Side-chain swaps in a nanobody against an FDX-ACB domain protein

The target is an FDX-ACB domain-containing protein from the Parcubacteria group, and the sequence used here may be a single domain of it.

Target sequence: MTKLVVDIKQEIIAIGCELHIDCVDELIQDGSKYSSLWGANIYPDKKIDFVSLINIRPKENNRSMEIQDEKIKEKVKNIIEKLLF

The binder is a nanobody (VHH) of 123 residues, starting from this sequence: EVQLVESGGGVVQPGGSLRLSCAASGFTSDDDFMYWYRQAAGIERELIAAINYFGATDYVDSVKGRFTISRDNSENTMYLQMNSLRAEDTGLYYCARSDLSALLAGGPLYLIWGQGTLVTVSS

Backbone model:
Amino acid sequence: MTKLVVDIKQEIIAIGCELHIDCVDELIQDGSKYSSLWGANIYPDKKIDFVSLINIRPKENNRSMEIQDEKIKEKVKNIIEKLLF
Amino acid sequence: EVQLVESGGGVVQPGGSLRLSCAASGFTSDDDFMYWYRQAAGIERELIAAINYFGATDYVDSVKGRFTISRDNSENTMYLQMNSLRAEDTGLYYCARSDLSALLAGGPLYLIWGQGTLVTVSS
Repeated sequence: MTKLVVDIKQEIIAIGCELHIDCVDELIQDGSKYSSLWGANIYPDKKIDFVSLINIRPKENNRSMEIQDEKIKEKVKNIIEKLLF
Repeated sequence: EVQLVESGGGVVQPGGSLRLSCAASGFTSDDDFMYWYRQAAGIERELIAAINYFGATDYVDSVKGRFTISRDNSENTMYLQMNSLRAEDTGLYYCARSDLSALLAGGPLYLIWGQGTLVTVSS
């Protein structure tokens, strides 16, 4: 399992962090805004899950570790597949 | 202004346990991330565990299954339960805090730090 964070606005990825917040920090330093950043994980068989503590943001209607907005989830999936697969 | 004070460090034998505390005081928000870092002599601080206000947690692999981060929001206190301690766990343990509202508003990831508490694992 490899952790990653996707900037859905700039369509870039930080990957290989020990914690998702480490990848957030890299992207923020590179000019990303937190509101565009979503956490996910990839597995050796190219499966993707959308689970991270950074996804919990109740004021933006995400109350679980999984990305709840299907439109955001699909954007994250598409960016991962485009850039990594 | 938030201040963080760690406590609970000490000397313990390998395989032993310690519980660290990080008390937050001053103005705090209910929208934060809190962290434990550790620093061995001659090495940069490393993030080992994180927890958000709602209790969701994340760990580095080297401590996963041995350490448990938790928090009591009514006491503004975060904890690190450390079990099965090893010599390589020796170091200064720091708590840190960042504000999620500032991050969501486009601000940087800015950490406020405690002063550290020493953990020594030796036979």

Residues are numbered sequentially along each chain, with no antibody numbering scheme. The site on the target spans helices and loops. It offers the largely nonpolar side chains of Leu19, Ile21, Tyr34, Leu53, Ile54, Ile56, Pro58 and Met65, interspersed with polar and charged ones such as Lys3, His20, Asp25, Ser52 and Lys59. The starting nanobody meets it with all three binding loops (CDR1, CDR2 and CDR3) and part of its framework.

Every structure and binding effect described here is computed, and none has been measured. Each step makes one or more swaps in the current lead, the best binder so far, and is judged against it.

Step 1. Is the predicted effect of N52W on affinity enhancing, neutral or detrimental?

Result: Strongly detrimental. Asn52, in the binder's CDR2, rests against target Leu53. Tryptophan reaches target Ile56 and Pro58 instead, while binder Phe54 loses both and binder Asp58 loses its hydrogen bond to the backbone of target His20. The large ring probably crowds out its neighbour, and new CDR3 contacts do not compensate.

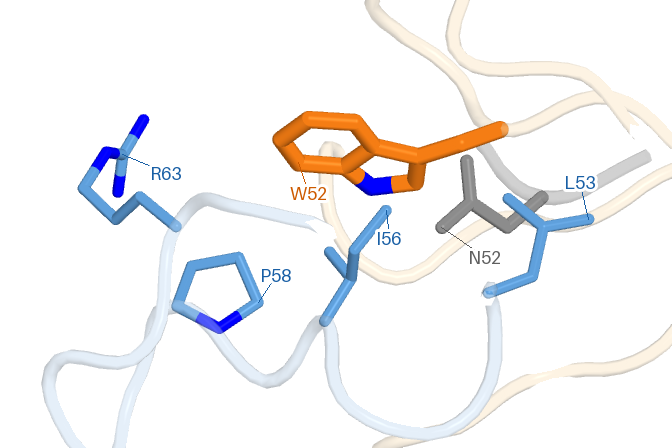
Close-up of N52W, with the old side chain gray, the new one orange, and target Leu53, Ile56, Pro58 and Arg63 blue. Dashes in these pictures mark polar contacts in a single prediction; the text counts only contacts that most of the models share.

Step 2. Which tag fits the predicted binding of Y35H: better, worse or tie?

Result: Worse. Tyr35 in CDR1 lies against target Ile21, and histidine keeps that contact, although binder Asn52 slips off target Leu53. The contacts explain little here, but a smaller, more polar ring may cover isoleucine less well.

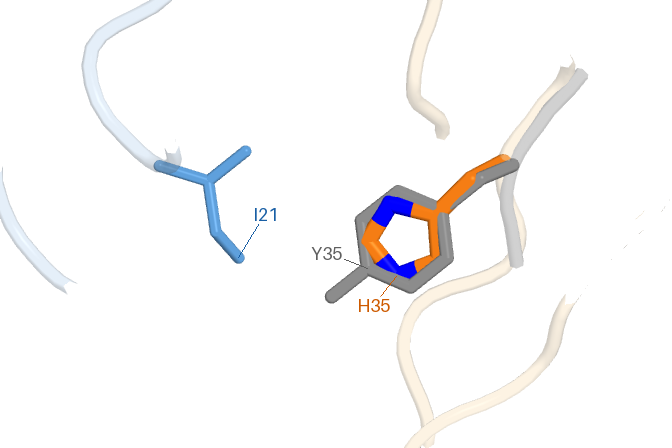
Close-up of Y35H with target Ile21.

Step 3. Is binding predicted to be tighter or looser after F54G?

Result: Looser. Phe54 in CDR2 covers target Ile56 and Pro58, whereas glycine makes no lasting contact. The hydrogen bond from binder Asp58 to the target backbone also goes. Leaving this nonpolar patch bare is the likely cost.

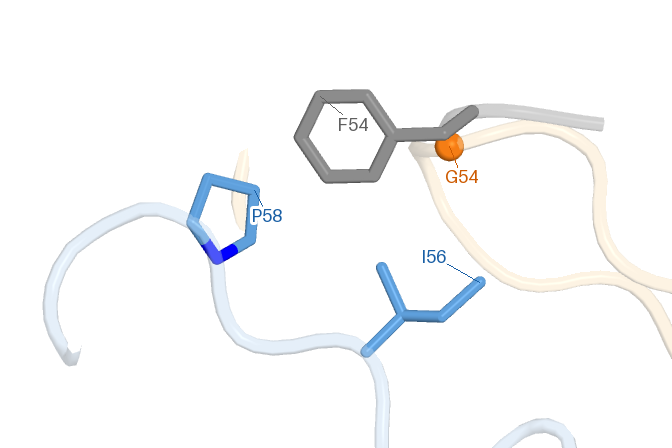
Close-up of F54G with target Ile56 and Pro58.

Step 4. How does predicted affinity change with N52I/F54G/S98Q?

Result: Predicted affinity falls sharply. The nanobody shifts on the target, position 54 again loses its contacts, and binder Phe33 leaves target Leu53. Binder Ile52 only grazes target Ile56, Arg63 and Ser64, while Gln98 in CDR3 just reaches target Leu53. The drop exceeds that of F54G alone, but the other two swaps cannot be separated.

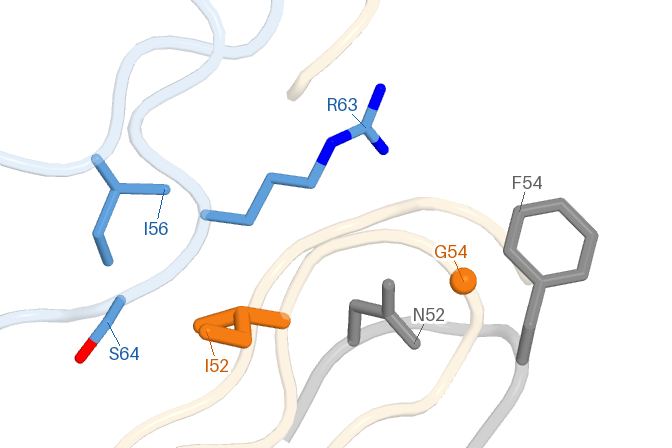
Close-up of N52I/F54G with target Ile56, Arg63 and Ser64, the earlier binder laid onto the new pose.

Step 5. Would you expect N52P to be a gain or a loss for binding?

Result: Seemingly a large loss, by prediction. Binder Asn52 touches target Leu53, but the proline variant cannot be placed reliably on the target, so its contacts are unknown. Proline restricts the backbone and lacks an amide hydrogen, which may distort CDR2.

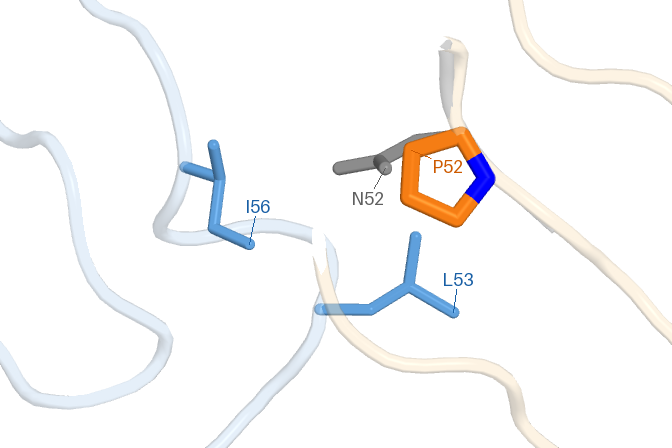
Close-up of N52P laid onto the earlier pose, with target Leu53 and Ile56.

Step 6. How would you classify the predicted effect of F54L/A56V/Y59R: enhancing, neutral or detrimental?

Result: Detrimental. All three swaps lie in CDR2. Leucine only brushes target Ile56, where phenylalanine covered both it and Pro58. Valine adds target Ile56 to alanine's contacts with Leu53 and Met65, and arginine stays peripheral, like the tyrosine before it. Despite some gains elsewhere, binder Asp58 loses its backbone hydrogen bond and its contact with target Leu53. No single swap can be blamed.

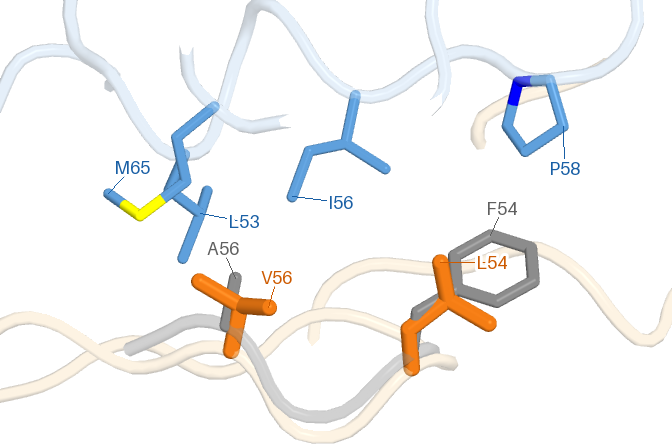
Close-up of F54L/A56V with target Leu53, Ile56, Pro58 and Met65.

Step 7. Better, worse or tie: how is D31P/A56S/D58Q predicted to bind?

Result: Far worse. In the current lead, Asp31 in CDR1 and Asp58 in CDR2 form salt bridges with target Lys59 and Lys3 respectively, and binder Ala56 sits against target Leu53 and Met65. The variant yields no trustworthy binding arrangement. Lost charges, a stiffer CDR1 and a hydroxyl beside nonpolar residues could each contribute.

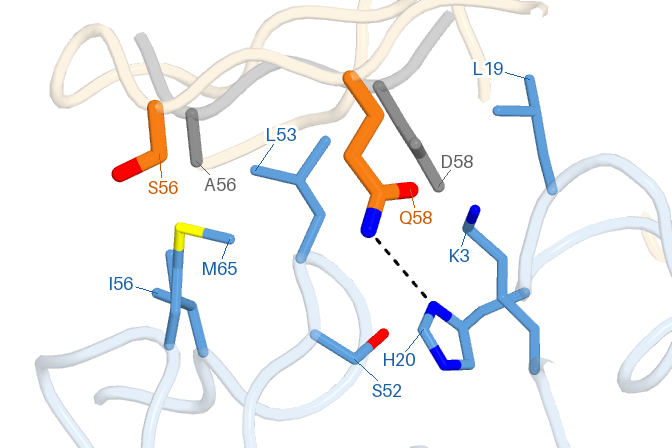
Close-up of A56S/D58Q with target Lys3, Leu19, His20, Leu53 and Met65.

Step 8. Tighter or looser predicted binding after F54Y?

Result: Tighter. Tyrosine keeps the aromatic cover over target Ile56 and Pro58. In CDR3, Leu104 gains contact with target Arg57 and Leu109 with target Ile21, while binder Asn52 eases away from target Leu53. The hydroxyl may suit a partly exposed position, though it shows no hydrogen bond to the target. The F54Y variant replaces the starting design as the current lead.

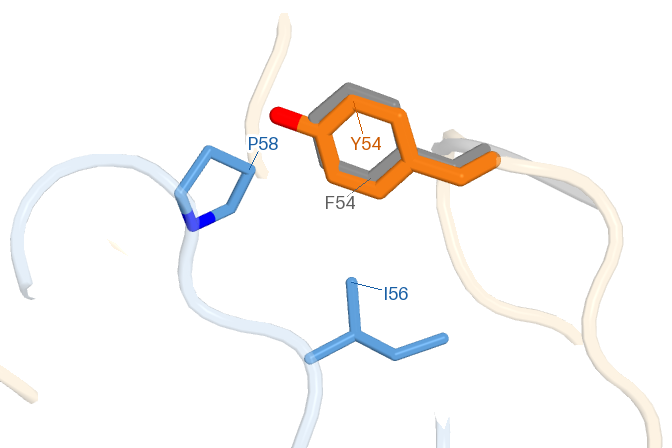
Close-up of F54Y with target Ile56 and Pro58.

Step 9. What happens to predicted affinity with F33I/N52Y/L109N?

Result: It falls steeply. Phe33 in CDR1 spans target Tyr34, Leu53 and Ile54, of which isoleucine keeps only Leu53. Binder Tyr52 settles on target Ile56 as binder Tyr54 loses its patch, echoing step 1. In CDR3, Asn109 hydrogen-bonds to target Asp25 but gives up leucine's contact with target Ile21. The new bond apparently cannot repay so much lost nonpolar contact.

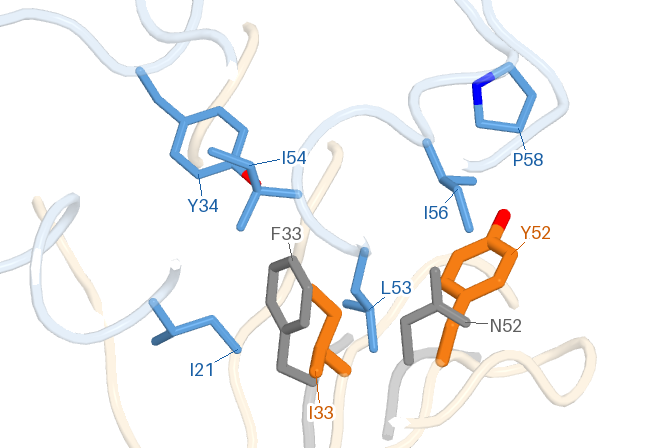
Close-up of F33I/N52Y with target Tyr34, Leu53, Ile54, Ile56 and Pro58.

Step 10. In your view, is D58A/L104Y/A105R a predicted gain or loss for binding?

Result: Seemingly a loss in the model. Alanine strips binder position 58 of its salt bridge to target Lys3 and its hydrogen bond to the backbone of target His20. In CDR3, Tyr104 keeps target Tyr34 and trades Arg57 for a hydrogen bond to target Glu60, while position 105 still finds no steady partner. The missing carboxylate is a plausible cause, though it is not tested alone.

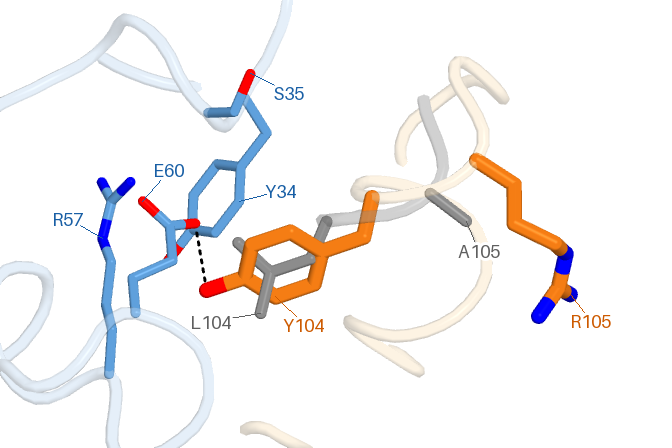
Close-up of L104Y/A105R with target Tyr34, Ser35, Arg57 and Glu60.

Step 11. Is F33K enhancing, neutral or detrimental for computed affinity?

Result: Severely detrimental. The binder loses the ring that lies among target Tyr34, Leu53 and Ile54, and the model cannot settle on a position for the variant. A charged, flexible lysine is probably a poor match for this largely nonpolar surface.

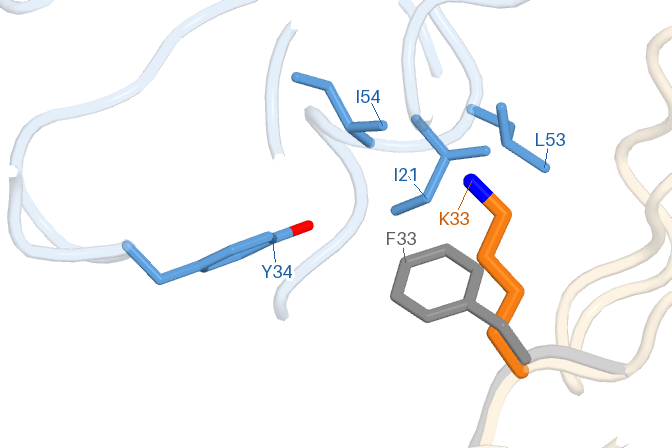
Close-up of F33K laid onto the earlier pose, with target Ile21, Tyr34, Leu53 and Ile54.

Step 12. Would you tag the predicted binding of Y54D/Y59H/S101A as better, worse or tie?

Result: Much worse. Aspartate holds neither target Ile56 nor Pro58, and the faint contacts of binder positions 59 in CDR2 and 101 in CDR3 vanish. Binder Phe33 also loses target Tyr34 and Ile54. A short, charged side chain likely cannot stand in for the ring at position 54, although the other swaps may add to the damage.

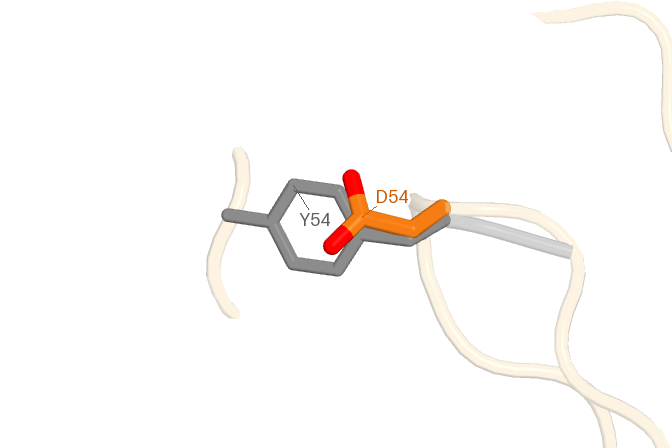
Close-up of Y54D, the earlier binder laid onto the new pose.

Step 13. Does modelled binding become tighter or looser after N52F/T57I/L103F?

Result: Far looser. In the current lead, Asn52 and Thr57 in CDR2 only skim the target, while Leu103 in CDR3 leans on target Tyr34. The variant's placement is too uncertain for contacts to explain the drop. Crowding by a ring at binder position 52 would fit step 1, but remains a guess.

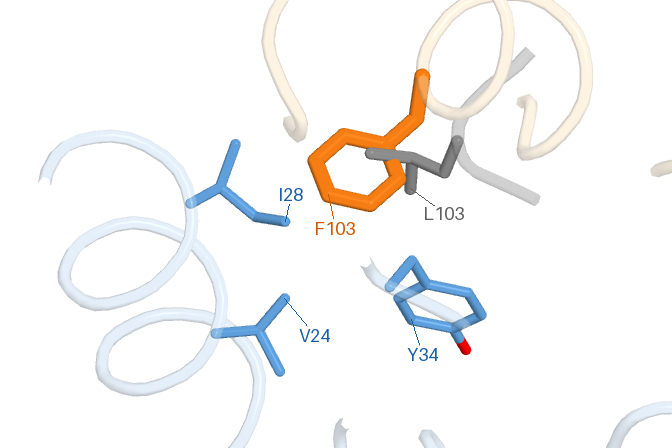
Close-up of L103F with target Val24, Ile28 and Tyr34.

Step 14. How would you describe the change in predicted affinity from N52L/S98I/L104Y?

Result: Predicted affinity falls a long way. Binder Leu52 presses on target Ile56, and Tyr104 in CDR3 keeps target Tyr34 but loses Arg57. Binder Ile98 reaches target Ile21, which serine did not, while binder Tyr35 loses that same residue and Phe33 loses target Tyr34. Framework Glu46 also comes out of a like-charge approach to target Glu18, to no apparent benefit. The new contacts seem to displace existing ones.

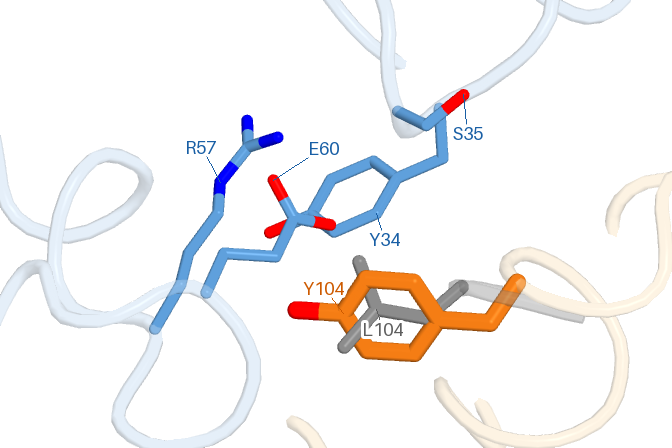
Close-up of L104Y with target Tyr34, Ser35, Arg57 and Glu60.

Step 15. Would you call N52M/A56W/G107Y a gain or a loss for predicted binding?

Result: Seemingly a loss. In CDR2, Met52 lies against target Leu53 and Ile56, and Trp56 keeps target Met65 while exchanging Leu53 for Ile56. Binder Tyr54 loses target Ile56, and binder Phe33 loses target Tyr34 and Ile54. Tyr107 in CDR3 lacks even glycine's light touch on target Ile28. The larger CDR2 side chains may be competing for surface that is already covered.

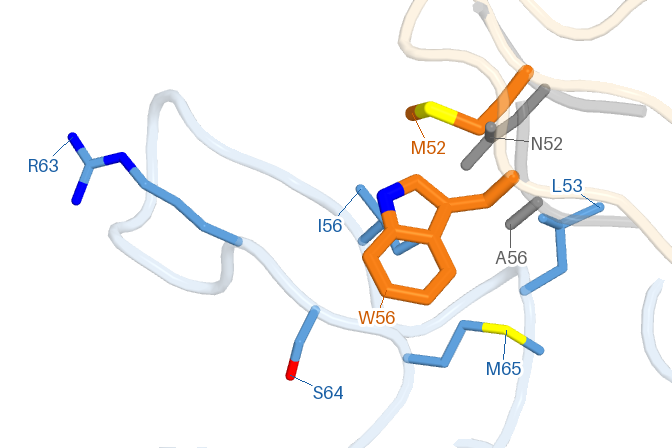
Close-up of N52M/A56W with target Leu53, Ile56, Arg63, Ser64 and Met65.

Step 16. Enhancing, neutral or detrimental: what is the predicted effect of T57W/D58E/S101Q?

Result: Enhancing. Binder Glu58 gives up aspartate's salt bridge to target Lys3 but keeps the contact with Leu19 and the hydrogen bond to the His20 backbone. It now nestles against target His20 and Leu53, adding hydrogen bonds to the His20 and Ser52 side chains and the Leu53 backbone. Trp57 in CDR2 and Gln101 in CDR3 remain at the fringe, and binder Leu104 gains target Glu60. Glutamate's longer reach is the likeliest explanation, though no variant isolates it. All three swaps join F54Y in the current lead.

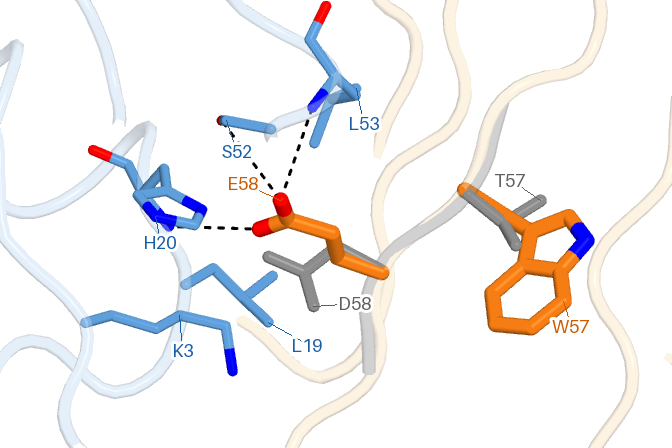
Close-up of T57W/D58E with target Lys3, Leu19, His20, Ser52 and Leu53.

Step 17. Is the predicted binding of A56V/E58F/G106E better, worse or a tie?

Result: Far worse. No dependable complex emerges, so the new contacts are unknown. Phenylalanine cannot make the side-chain hydrogen bonds of binder Glu58, which is a reasonable suspect. The swaps at binder Ala56, beside target Met65, and at Gly106 in CDR3, near target Lys33, may also matter.

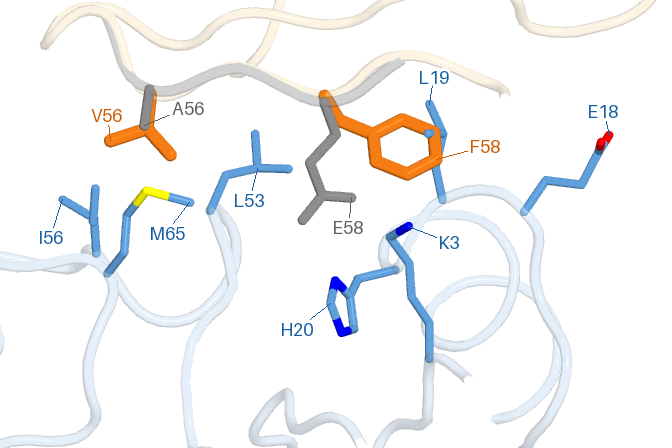
Close-up of A56V/E58F laid onto the earlier pose, with target Leu19, His20, Leu53, Ile56 and Met65.

Step 18. Should you expect tighter or looser binding after Y54N/E58D/L109F?

Result: Much looser, as modelled. Binder Asn54 only grazes target Ile56 and Pro58. Binder Asp58 recovers the salt bridge to target Lys3 but loses glutamate's hydrogen bonds. Phe109 in CDR3 adds target Ile28 to Ile21 and Asp25, while binder Phe33 loses target Tyr34. The weakened CDR2 contacts probably outweigh the addition in CDR3.

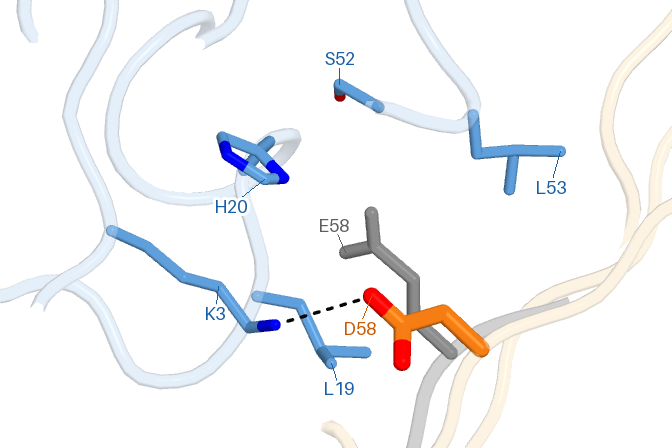
Close-up of E58D with target Lys3, Leu19, His20, Ser52 and Leu53.

The best design overall comes from step 16 and carries F54Y/T57W/D58E/S101Q. It is predicted to bind far better than the starting nanobody, and its interface is modelled with confidence.

Final sequence: EVQLVESGGGVVQPGGSLRLSCAASGFTSDDDFMYWYRQAAGIERELIAAINYYGAWEYVDSVKGRFTISRDNSENTMYLQMNSLRAEDTGLYYCARSDLQALLAGGPLYLIWGQGTLVTVSS

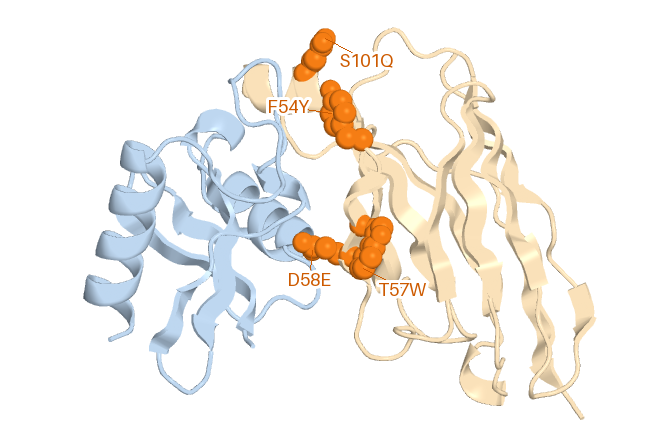
The whole final complex, with the target pale blue, the binder pale orange and the side chains of F54Y/T57W/D58E/S101Q as orange spheres.

Against this target, the predictions favor aromatic rings on the nonpolar patches, with a hydrogen-bonding anchor alongside. Binder Phe33 covers target Tyr34, Leu53 and Ile54. Binder position 54 covers target Ile56 and Pro58, with tyrosine preferred to phenylalanine. At binder position 58, glutamate's hydrogen bonds to target His20, Ser52 and Leu53 appear more useful than aspartate's salt bridge, though that evidence comes from combined swaps.

Around these positions, the favored design keeps Tyr35 and Leu109 on target Ile21, a small Ala56 on target Met65, framework Leu47 and Val60 on target Leu19, and CDR3 Leu100, Leu103 and Leu104 around target Tyr34. Several of these are never varied, so their importance is inferred from contacts alone.

The predictions also favor keeping binder Asn52 despite its light contact, since every variant with proline or a bulkier, less polar residue there fares worse. They argue against lysine at binder position 33, histidine at 35, non-aromatic residues at 54 and removal of the carboxylate at 58, and against added bulk that gains a contact by taking it from a neighbour.